Stepwise Edits to a Minibinder against the Ribonuclease P Protein Component of Geobacteraceae

Target, ribonuclease P protein component: MSARGNSFPKQYRLLSRSEYLRLSDSKTVVSGRSFLVVWRENGYEYPRLGITASRKTGNAVVRNRLKRHIREFFRHHCSLLPGVDLNVIVRRQAAENSAAALSSELQRAFQQIGSRTCCHESL
Starting design: MSKAYVLALLSGFFVMIGKESELANRIFQEMLDLIDKANEEALEELADALSDAIDEVEDEEKGLKAFEEIYKSFKKSQ

Predicted structure:
């Protein structure tokens, strides 16, 4: 179930220490110029998003702009994803890339995750 | 600085460096313990160091070295 409108309900967000710790067992990462995306299956029928943007990424205005872009992209494209938890870690380069480039990177990452998850149940 | 935020960076870096090393796994576990006791200033410094490492490290061997250096610095700041 995807989030609609401009809200981003808590059920679609990674919030707790234990949720982030579970990602440390992941062997699955998609790396790009703007983002490092760590993901793991979550056992639900919907994806959940965490965004990690350190102060090294930029000031609060820059970080909020990037987080907003990632949330909007997720909200509009979460149907590409199965039940996975994602941690989108924003790299310093992200602040210098265009909105189109950021969206292209996110789409590639989401498609890659969706493709890999479809196959793992077959062993 | 919330501990969940620092753990998000730590987990991302740990996965990025491949976590095949017994040393890396031991450092990761010790970092979890230190994070629980750390004050906000130490957590901010750790987050900065992890973020820099995520941006700068290009291979697993250099990643493990950086992880070890971050650990030593964080432990000393306690």
């Amino acid at each position: 179930m995807s989030a609609r409108g401009n809200s981003f309900p808590k059920q679609y967000r990674l919030l707790s220490r234990s949720e982030y710790l579970r990602l440390s067992d992941s062997k699955t990462v998609v790396s790009g110029r703007s983002f490092l995306v760590v993901w793991r299956e979550n056992g639900y029928e919907y994806p959940r998003l965490g965004i990690t943007a350190s102060r090294k990424t930029g000031n609060a205005v820059v970080r909020n702009r990037l987080k907003r872009h990632i949330r909007e992209f997720f909200r509009h494209h979460c149907s590409l994803l199965p039940g996975v938890d994602l941690n989108v870690i924003v790299r310093r380069q992200a602040a210098e890339n265009s909105a189109a480039a950021l969206s292209s990177e996110l789409q590639r990452a989401f498609q890659q995750i969706g493709s890999r998850t479809c196959c793992h149940e077959s062993l | 600085m919330s501990k969940a935020y620092v753990l998000a960076l730590l987990s991302g870096f740990f996965v990025m460096i491949g976590k095949e090393s017994e040393l890396a796994n031991r450092i990761f576990q010790e970092m979890l313990d230190l994070i629980d006791k750390a004050n906000e200033e130490a957590l901010e410094e750790l987050a900065d160091a992890l973020s820099d490492a995520i941006d700068e490290v290009e291979d697993e061997e250099k990643g493990l070295k950086a992880f070890e250096e971050i650990y030593k610095s964080f432990k000393k700041s306690q």

The structures, contacts and outcomes below were all computed, by predicting each complex and judging its binding interface; none was measured.

1. Step 1 made the edit E44P in helix 3 of the starting design, the first to serve as the best design so far. The binder with E44P was predicted to bind the target far less avidly than that design, which was kept. E44 had formed a salt bridge with the target's R55. The model did not place P44 with confidence, so its new contacts could not be read. Proline carries no charge to offer R55 and tends to disrupt helices, which probably explains the loss.

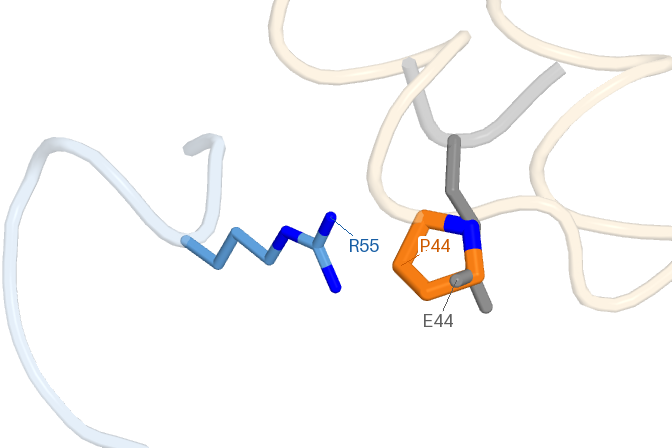
Close-up of E44P, laid onto the earlier design's pose, with the old side chain in gray, the new one in orange and target residue R55 in blue. Dashes in these pictures mark polar contacts in a single prediction; the text counts only contacts that most of the models share.

2. Step 2 made the edit D48E, one helical turn further along helix 3. With D48E, the binder was expected to bind much less tightly, and the edit was dropped. D48 had paired its charge with the target's R55 and lain against R55 and K56. Glutamate keeps the negative charge and is only slightly longer, yet its position was uncertain in the model. The contacts therefore do not explain the size of the drop.

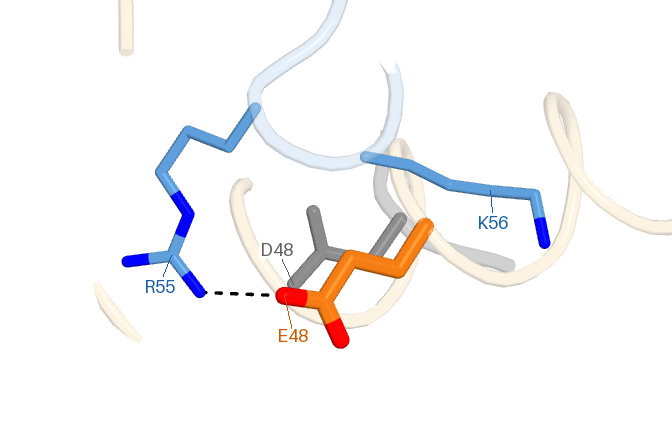
Close-up of D48E near target residues R55 and K56.

3. Step 3 made the edit G12A in helix 1. In the G12A variant, the predicted bond with the target was weaker than in the best design so far, which stayed in place. G12 had only skirted the target's L36, V38 and I89, whereas A12 rested against I89. A4 also gained contact with Y20, but A8 lost its backbone hydrogen bond to N87, V15 its contact with V38, and S51 its contact with K56. Even a small added side chain may have disturbed this closely fitted stretch.

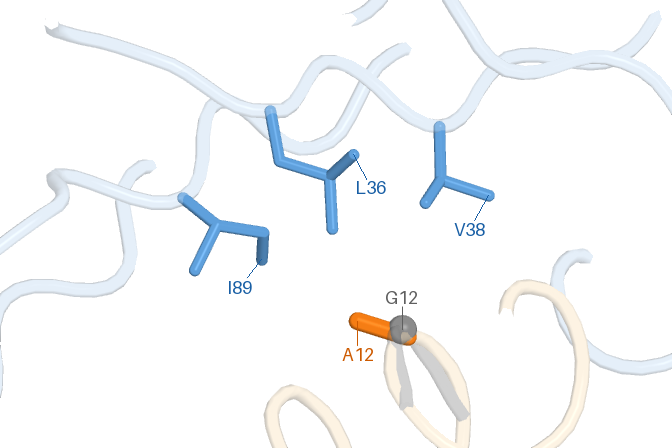
Close-up of G12A near target residues L36, V38 and I89.

4. Step 4 returned to position 48 in helix 3 with the edit D48Y. In the D48Y variant, predicted recognition of the target was much poorer, and D48 was retained. The aspartate's salt bridge with the target's R55 and its contacts with R55 and K56 were again the features at stake, and Y48 had no reliable placement. Tyrosine is bulky and uncharged, so losing the charge may have contributed here, although that cannot account for the similar result with D48E.

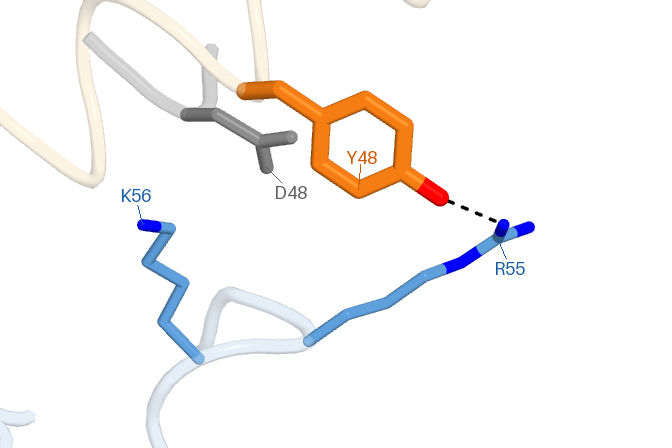
Close-up of D48Y near target residues R55 and K56.

5. Step 5 combined three edits: G12N in helix 1, L32H in helix 2 and D52E in helix 3. The affinity conferred by the trio was predicted to trail that of the best design so far by a wide margin, and none was carried forward. Before the change, G12 lay near the target's L36, V38 and I89, L32 touched L21, and D52 formed salt bridges with K56 and R92. None of the three new side chains was modelled with confidence. Placing polar asparagine and histidine near nonpolar target residues may have hurt, but the trial cannot separate the edits.

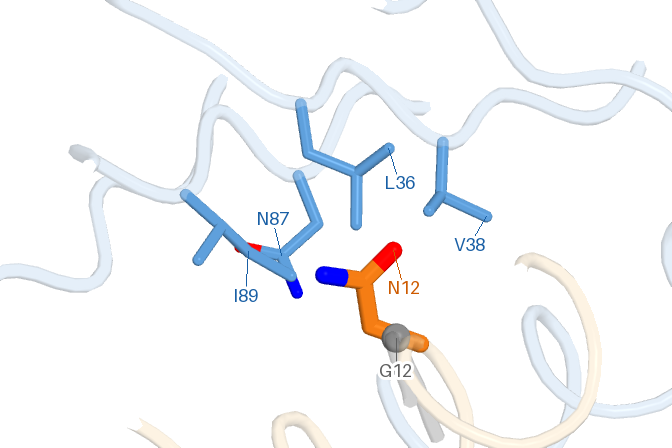
Close-up of G12N, laid onto the earlier design's pose, near target residues L36, V38, N87 and I89.

6. Step 6 made the edit S51V in helix 3. The binder with S51V was predicted to bind the target far less avidly than the best design so far, so S51 remained. The serine had hydrogen-bonded to the target's S54 and rested against K56. The model gave no dependable position for V51. Valine's side chain cannot form a hydrogen bond, and the loss of that link to S54 is a likely contributor.

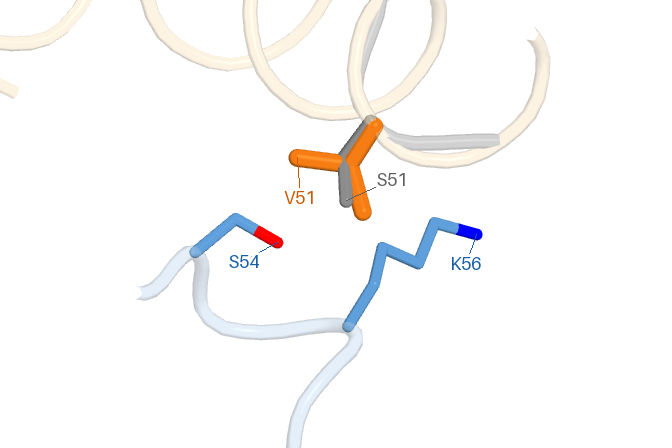
Close-up of S51V, laid onto the earlier design's pose, near target residues S54 and K56.

7. Step 7 made the edit S11T in helix 1. With S11T, the binder was expected to bind more tightly, and the variant became the best design so far. S11 had used its side chain to hydrogen-bond to the backbone of the target's Y20 and had touched S24. T11 gave up both contacts and instead lay against Y20 itself. Threonine's extra methyl group may suit this aromatic neighbor well enough to outweigh the lost hydrogen bond.

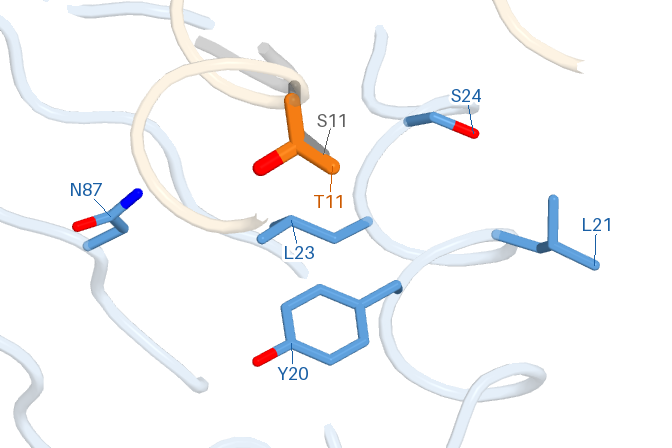
Close-up of S11T near target residues Y20, L21, L23, S24 and N87.

8. Step 8 made the edit L7I, one turn before T11 in helix 1. In the L7I variant, the predicted bond with the target was stronger than in the best design so far, and I7 was carried forward. L7 had been in contact with the target's Y20. I7 reached R17 and L21 instead, while T11 gained contact with L23. The two side chains are equally greasy and similar in size, so the gain may come from their difference in shape, which brought nonpolar surface onto L21.

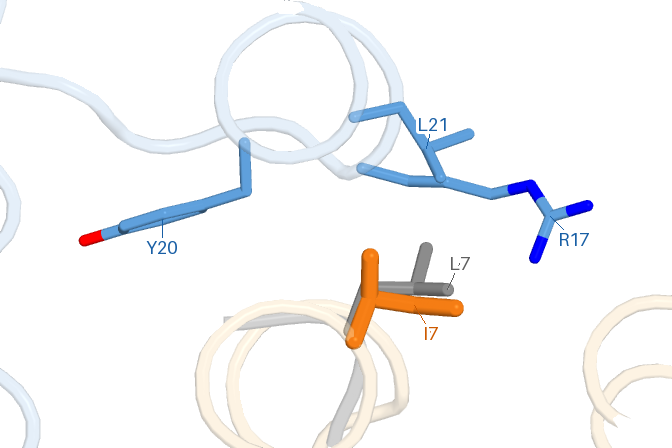
Close-up of L7I near target residues R17, Y20 and L21.

9. Step 9 made the edit A8R in helix 1. In the A8R variant, predicted recognition of the target was poorer, and A8 was kept. Locally little changed: R8 still touched the target's Y20 and T52, and its backbone still hydrogen-bonded to N87. Elsewhere, K19 gained contact with S24, but D48 lost its salt bridge with R55 and D55 its contact with R91. Those losses in helix 3 may matter, but the contacts at position 8 itself do not explain the decline.

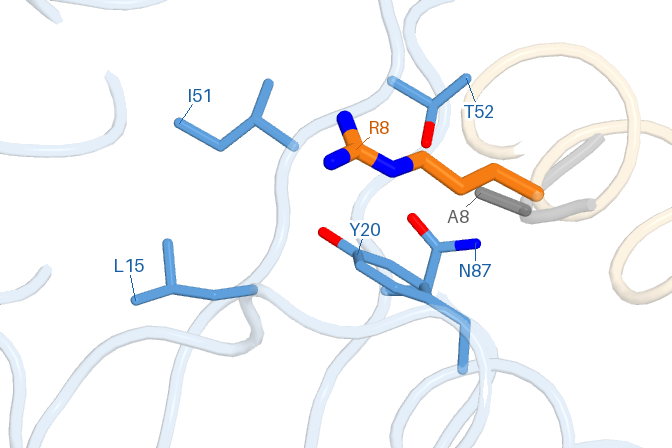
Close-up of A8R near target residues L15, Y20, I51, T52 and N87.

10. Step 10 made the edit K19A in the loop after helix 1. The affinity conferred by K19A was predicted to trail that of the best design so far, and the lysine stayed. K19's side chain had hydrogen-bonded to the backbone of the target's S24, D25 and S26 and had also lain against D25. A19 made no lasting contact, and F14 lost its contact with S24. Alanine is too short and nonpolar to replace those hydrogen bonds, a probable cause of the decline.

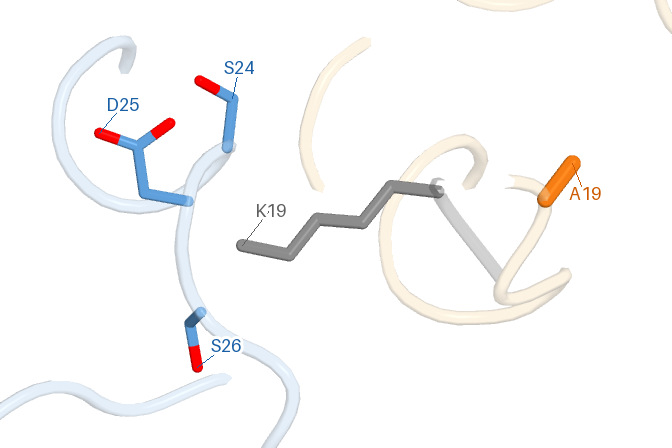
Close-up of K19A near target residues S24, D25 and S26.

11. Step 11 made the edit D55M in helix 3. The binder with D55M was predicted to bind the target far less avidly than the best design so far, which was left unchanged. D55 had formed salt bridges with the target's R91 and R92, and its side chain had hydrogen-bonded to the backbone of R92. M55 still lay against both arginines and added K56, but without those polar links. An uncharged side chain among three positively charged residues is a likely reason for the loss.

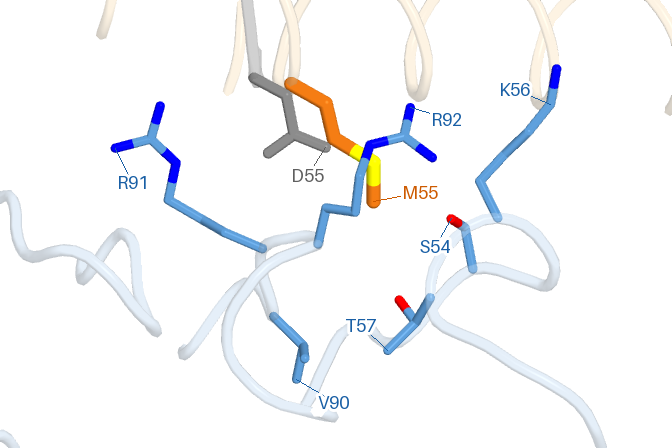
Close-up of D55M near target residues S54, K56, T57, V90, R91 and R92.

12. Step 12 made the edit L9G in helix 1. With L9G, the binder was expected to bind much less tightly, and L9 was retained. The leucine had covered the target's T52, while G9 merely grazed T52 and N87. A8 also lost T52, and T11 exchanged L23 for L21, although E44 gained contact with R55. Glycine has no side chain to fill the space, which probably left a gap here.

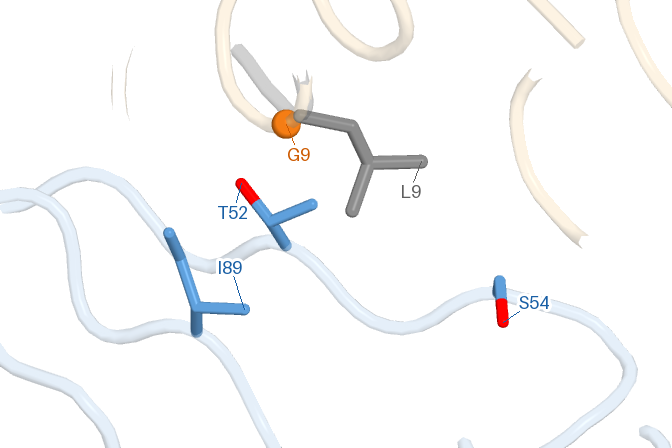
Close-up of L9G near target residues T52, S54 and I89.

13. Step 13 combined L9I and T11I in helix 1 with D36E in helix 2. In this triple variant, the predicted bond with the target was weaker than in the best design so far, and all three edits were set aside. The edited positions themselves held up: I9 still touched the target's T52, I11 kept L23 and S24 and added L21, and E36 kept the salt bridge with R17. The losses fell on neighbors, as A8 gave up T52 and its backbone hydrogen bond to N87, and F14 gave up S24. The trial does not show which edit was responsible.

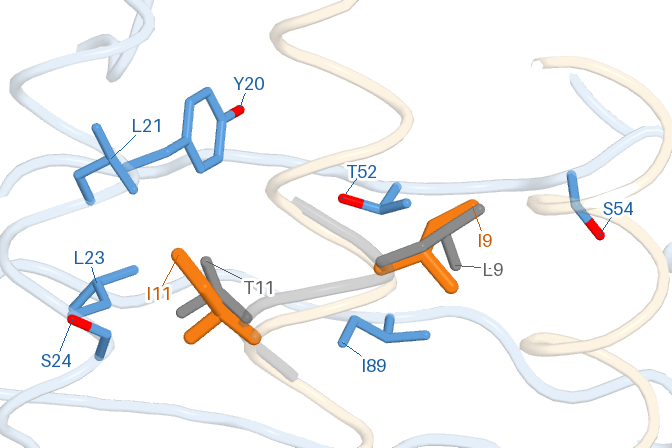
Close-up of T11I and L9I near target residues Y20, L21, L23, S24, T52, S54 and I89.

14. Step 14 made the edit A8L in helix 1. In the A8L variant, predicted recognition of the target was much poorer, and A8 was kept once more. The alanine had touched the target's Y20 and T52 while its backbone hydrogen-bonded to N87. L8 could not be placed reliably. One possible reason is that a bulky, greasy side chain sits poorly beside polar T52 and N87.

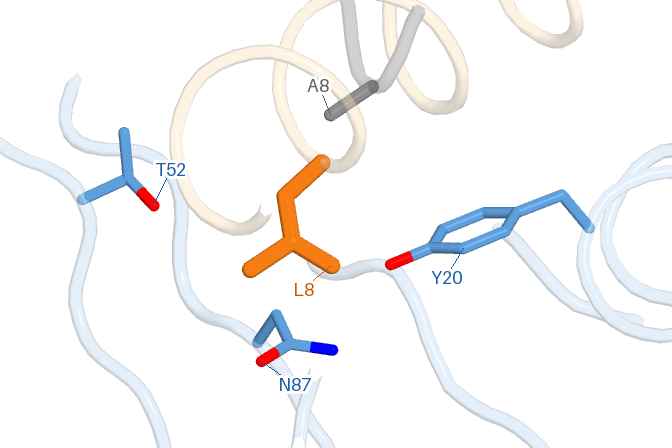
Close-up of A8L near target residues Y20, T52 and N87.

15. Step 15 combined three edits in helix 1: A4I, A8S and L9F. The affinity conferred by the trio was predicted to exceed that of the best design so far, and all three were carried forward. I4 touched the target's S16, R17 and Y20, where A4 had reached only S16. S8 kept Y20 and T52, and hydrogen bonds to T52 and N87 took the place of A8's backbone bond to N87. F9 covered T52, S54 and I89 rather than T52 alone. V15 gained T28 and V29, and K19 gained S24, while S51 lost K56. Larger nonpolar side chains at 4 and 9 plausibly helped, but the edits' shares cannot be separated.

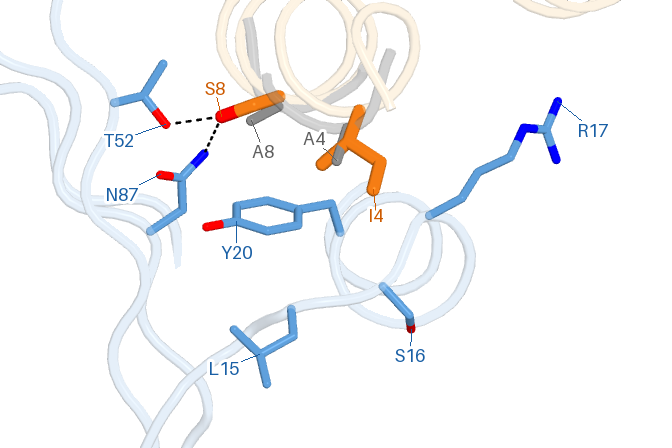
Close-up of A8S and A4I near target residues L15, S16, R17, Y20, T52 and N87.

16. Step 16 combined S21N in the loop after helix 1, D36E in helix 2 and D48E in helix 3. The binder with these edits was predicted to bind the target about as avidly as the best design so far, which was left as it was. Neither S21 nor N21 made a lasting contact, and E36 preserved the salt bridge with the target's R17. E48 kept K56 but lost the salt bridge with R55. I7 gained Y20, while K19 lost S24. D48E was thus tolerated in this company, unlike on the starting design, and the contacts do not say why.

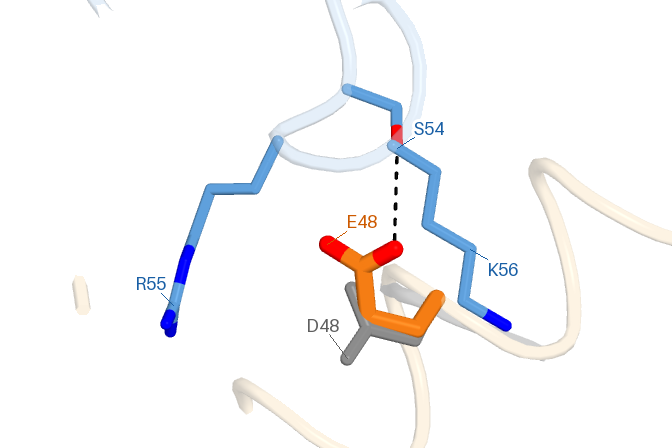
Close-up of D48E near target residues S54, R55 and K56.

17. Step 17 combined Y5D and V15L in helix 1 with D48E in helix 3. With these edits, the binder was expected to bind less tightly, and none was adopted. Y5's side chain had hydrogen-bonded to the backbone of the target's R55, whereas D5 came only marginally near T52. L15 kept S24, S26, V29 and V38 but lost T28, and E48 again kept only K56. F9 gained A53, but K19 lost S24 and D25, and I54 lost I89. The lost tyrosine hydrogen bond may have counted, though three edits changed together.

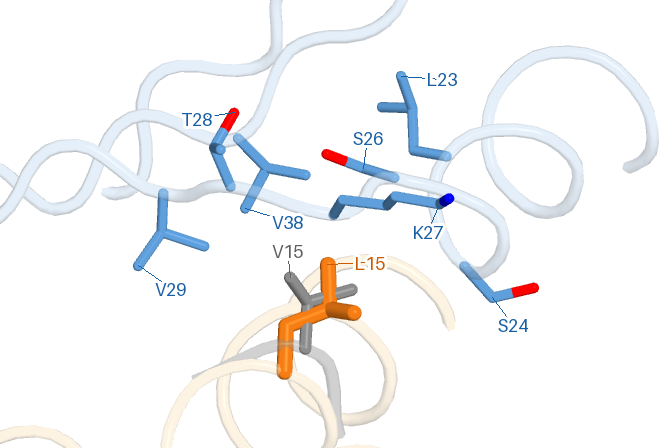
Close-up of V15L near target residues L23, S24, S26, K27, T28, V29 and V38.

18. Step 18 made the edit D55Q in helix 3. In the D55Q variant, the predicted bond with the target was much weaker than in the best design so far, and the aspartate stayed. Q55 touched the target's R91 and R92 and kept the side-chain hydrogen bond to the backbone of R92, but the salt bridge with R92 was gone. V15 also lost T28, and I54 lost its backbone hydrogen bond to R91. As with D55M, the missing negative charge is the likely problem.

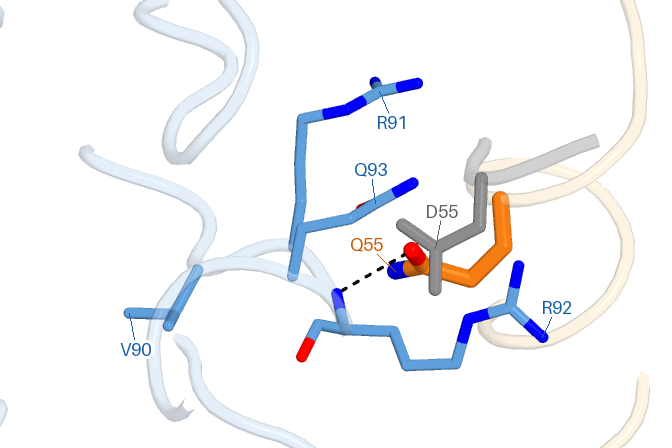
Close-up of D55Q near target residues V90, R91, R92 and Q93.

19. Step 19 combined Y5F in helix 1 with S51L and I54V in helix 3. In this triple variant, predicted recognition of the target was much poorer, and the best design so far stood. Y5 had hydrogen-bonded to the backbone of the target's R55 and S51 to S54, while I54 had covered L36 and I89 and hydrogen-bonded to R91 through its backbone. None of the replacements was confidently placed. Phenylalanine and leucine cannot make the two side-chain hydrogen bonds, which may explain part of the drop, but no single edit can be blamed.

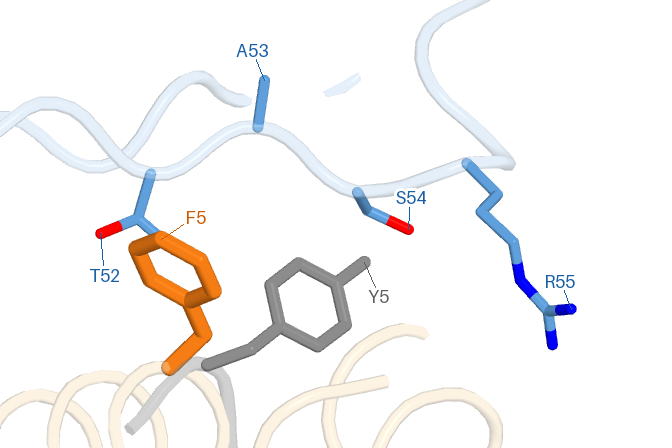
Close-up of Y5F, laid onto the earlier design's pose, near target residues T52, A53, S54 and R55.

The best design overall was the one reached at step 15, carrying A4I, L7I, A8S, L9F and S11T. It was predicted to bind far more strongly than the starting design.

Final design: MSKIYVISFLTGFFVMIGKESELANRIFQEMLDLIDKANEEALEELADALSDAIDEVEDEEKGLKAFEEIYKSFKKSQ

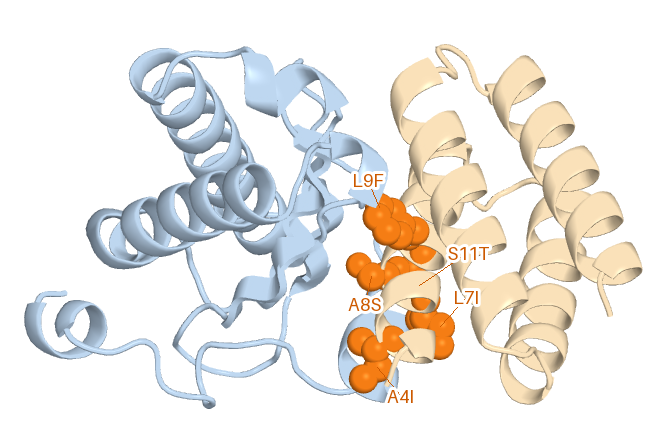
The whole final complex, with the target in pale blue, the binder in pale orange and the side chains that differ from the starting design as orange spheres.

The predictions favor a binder that meets this target with two different surfaces. Helix 1 should supply mostly nonpolar side chains of the right size: isoleucine at 4 and 7, phenylalanine at 9, threonine at 11 and valine at 15, facing R17, Y20, L21, T52, I89 and V38. The support for 4 and 9 comes from a combined trial, though glycine at 9 was clearly unfavorable. Position 8 favors something small, with serine doing well in that same combination and leucine and arginine faring worse. Position 12 is best left as glycine. At 19, lysine suits the exposed backbone of S24 to S26.

Helix 3 should stay acidic where it faces R55, K56, R91 and R92. Aspartate at 55 has the firmest support, since both uncharged replacements cost much predicted affinity. E44 and D52 appear to serve the same purpose, while the verdict on glutamate at 48 depended on the surrounding design. S51 is worth keeping for its hydrogen bond to S54, and Y5 probably for its bond to the backbone of R55. The changes to avoid are proline at 44, uncharged residues at 55, and nonpolar replacements at 51.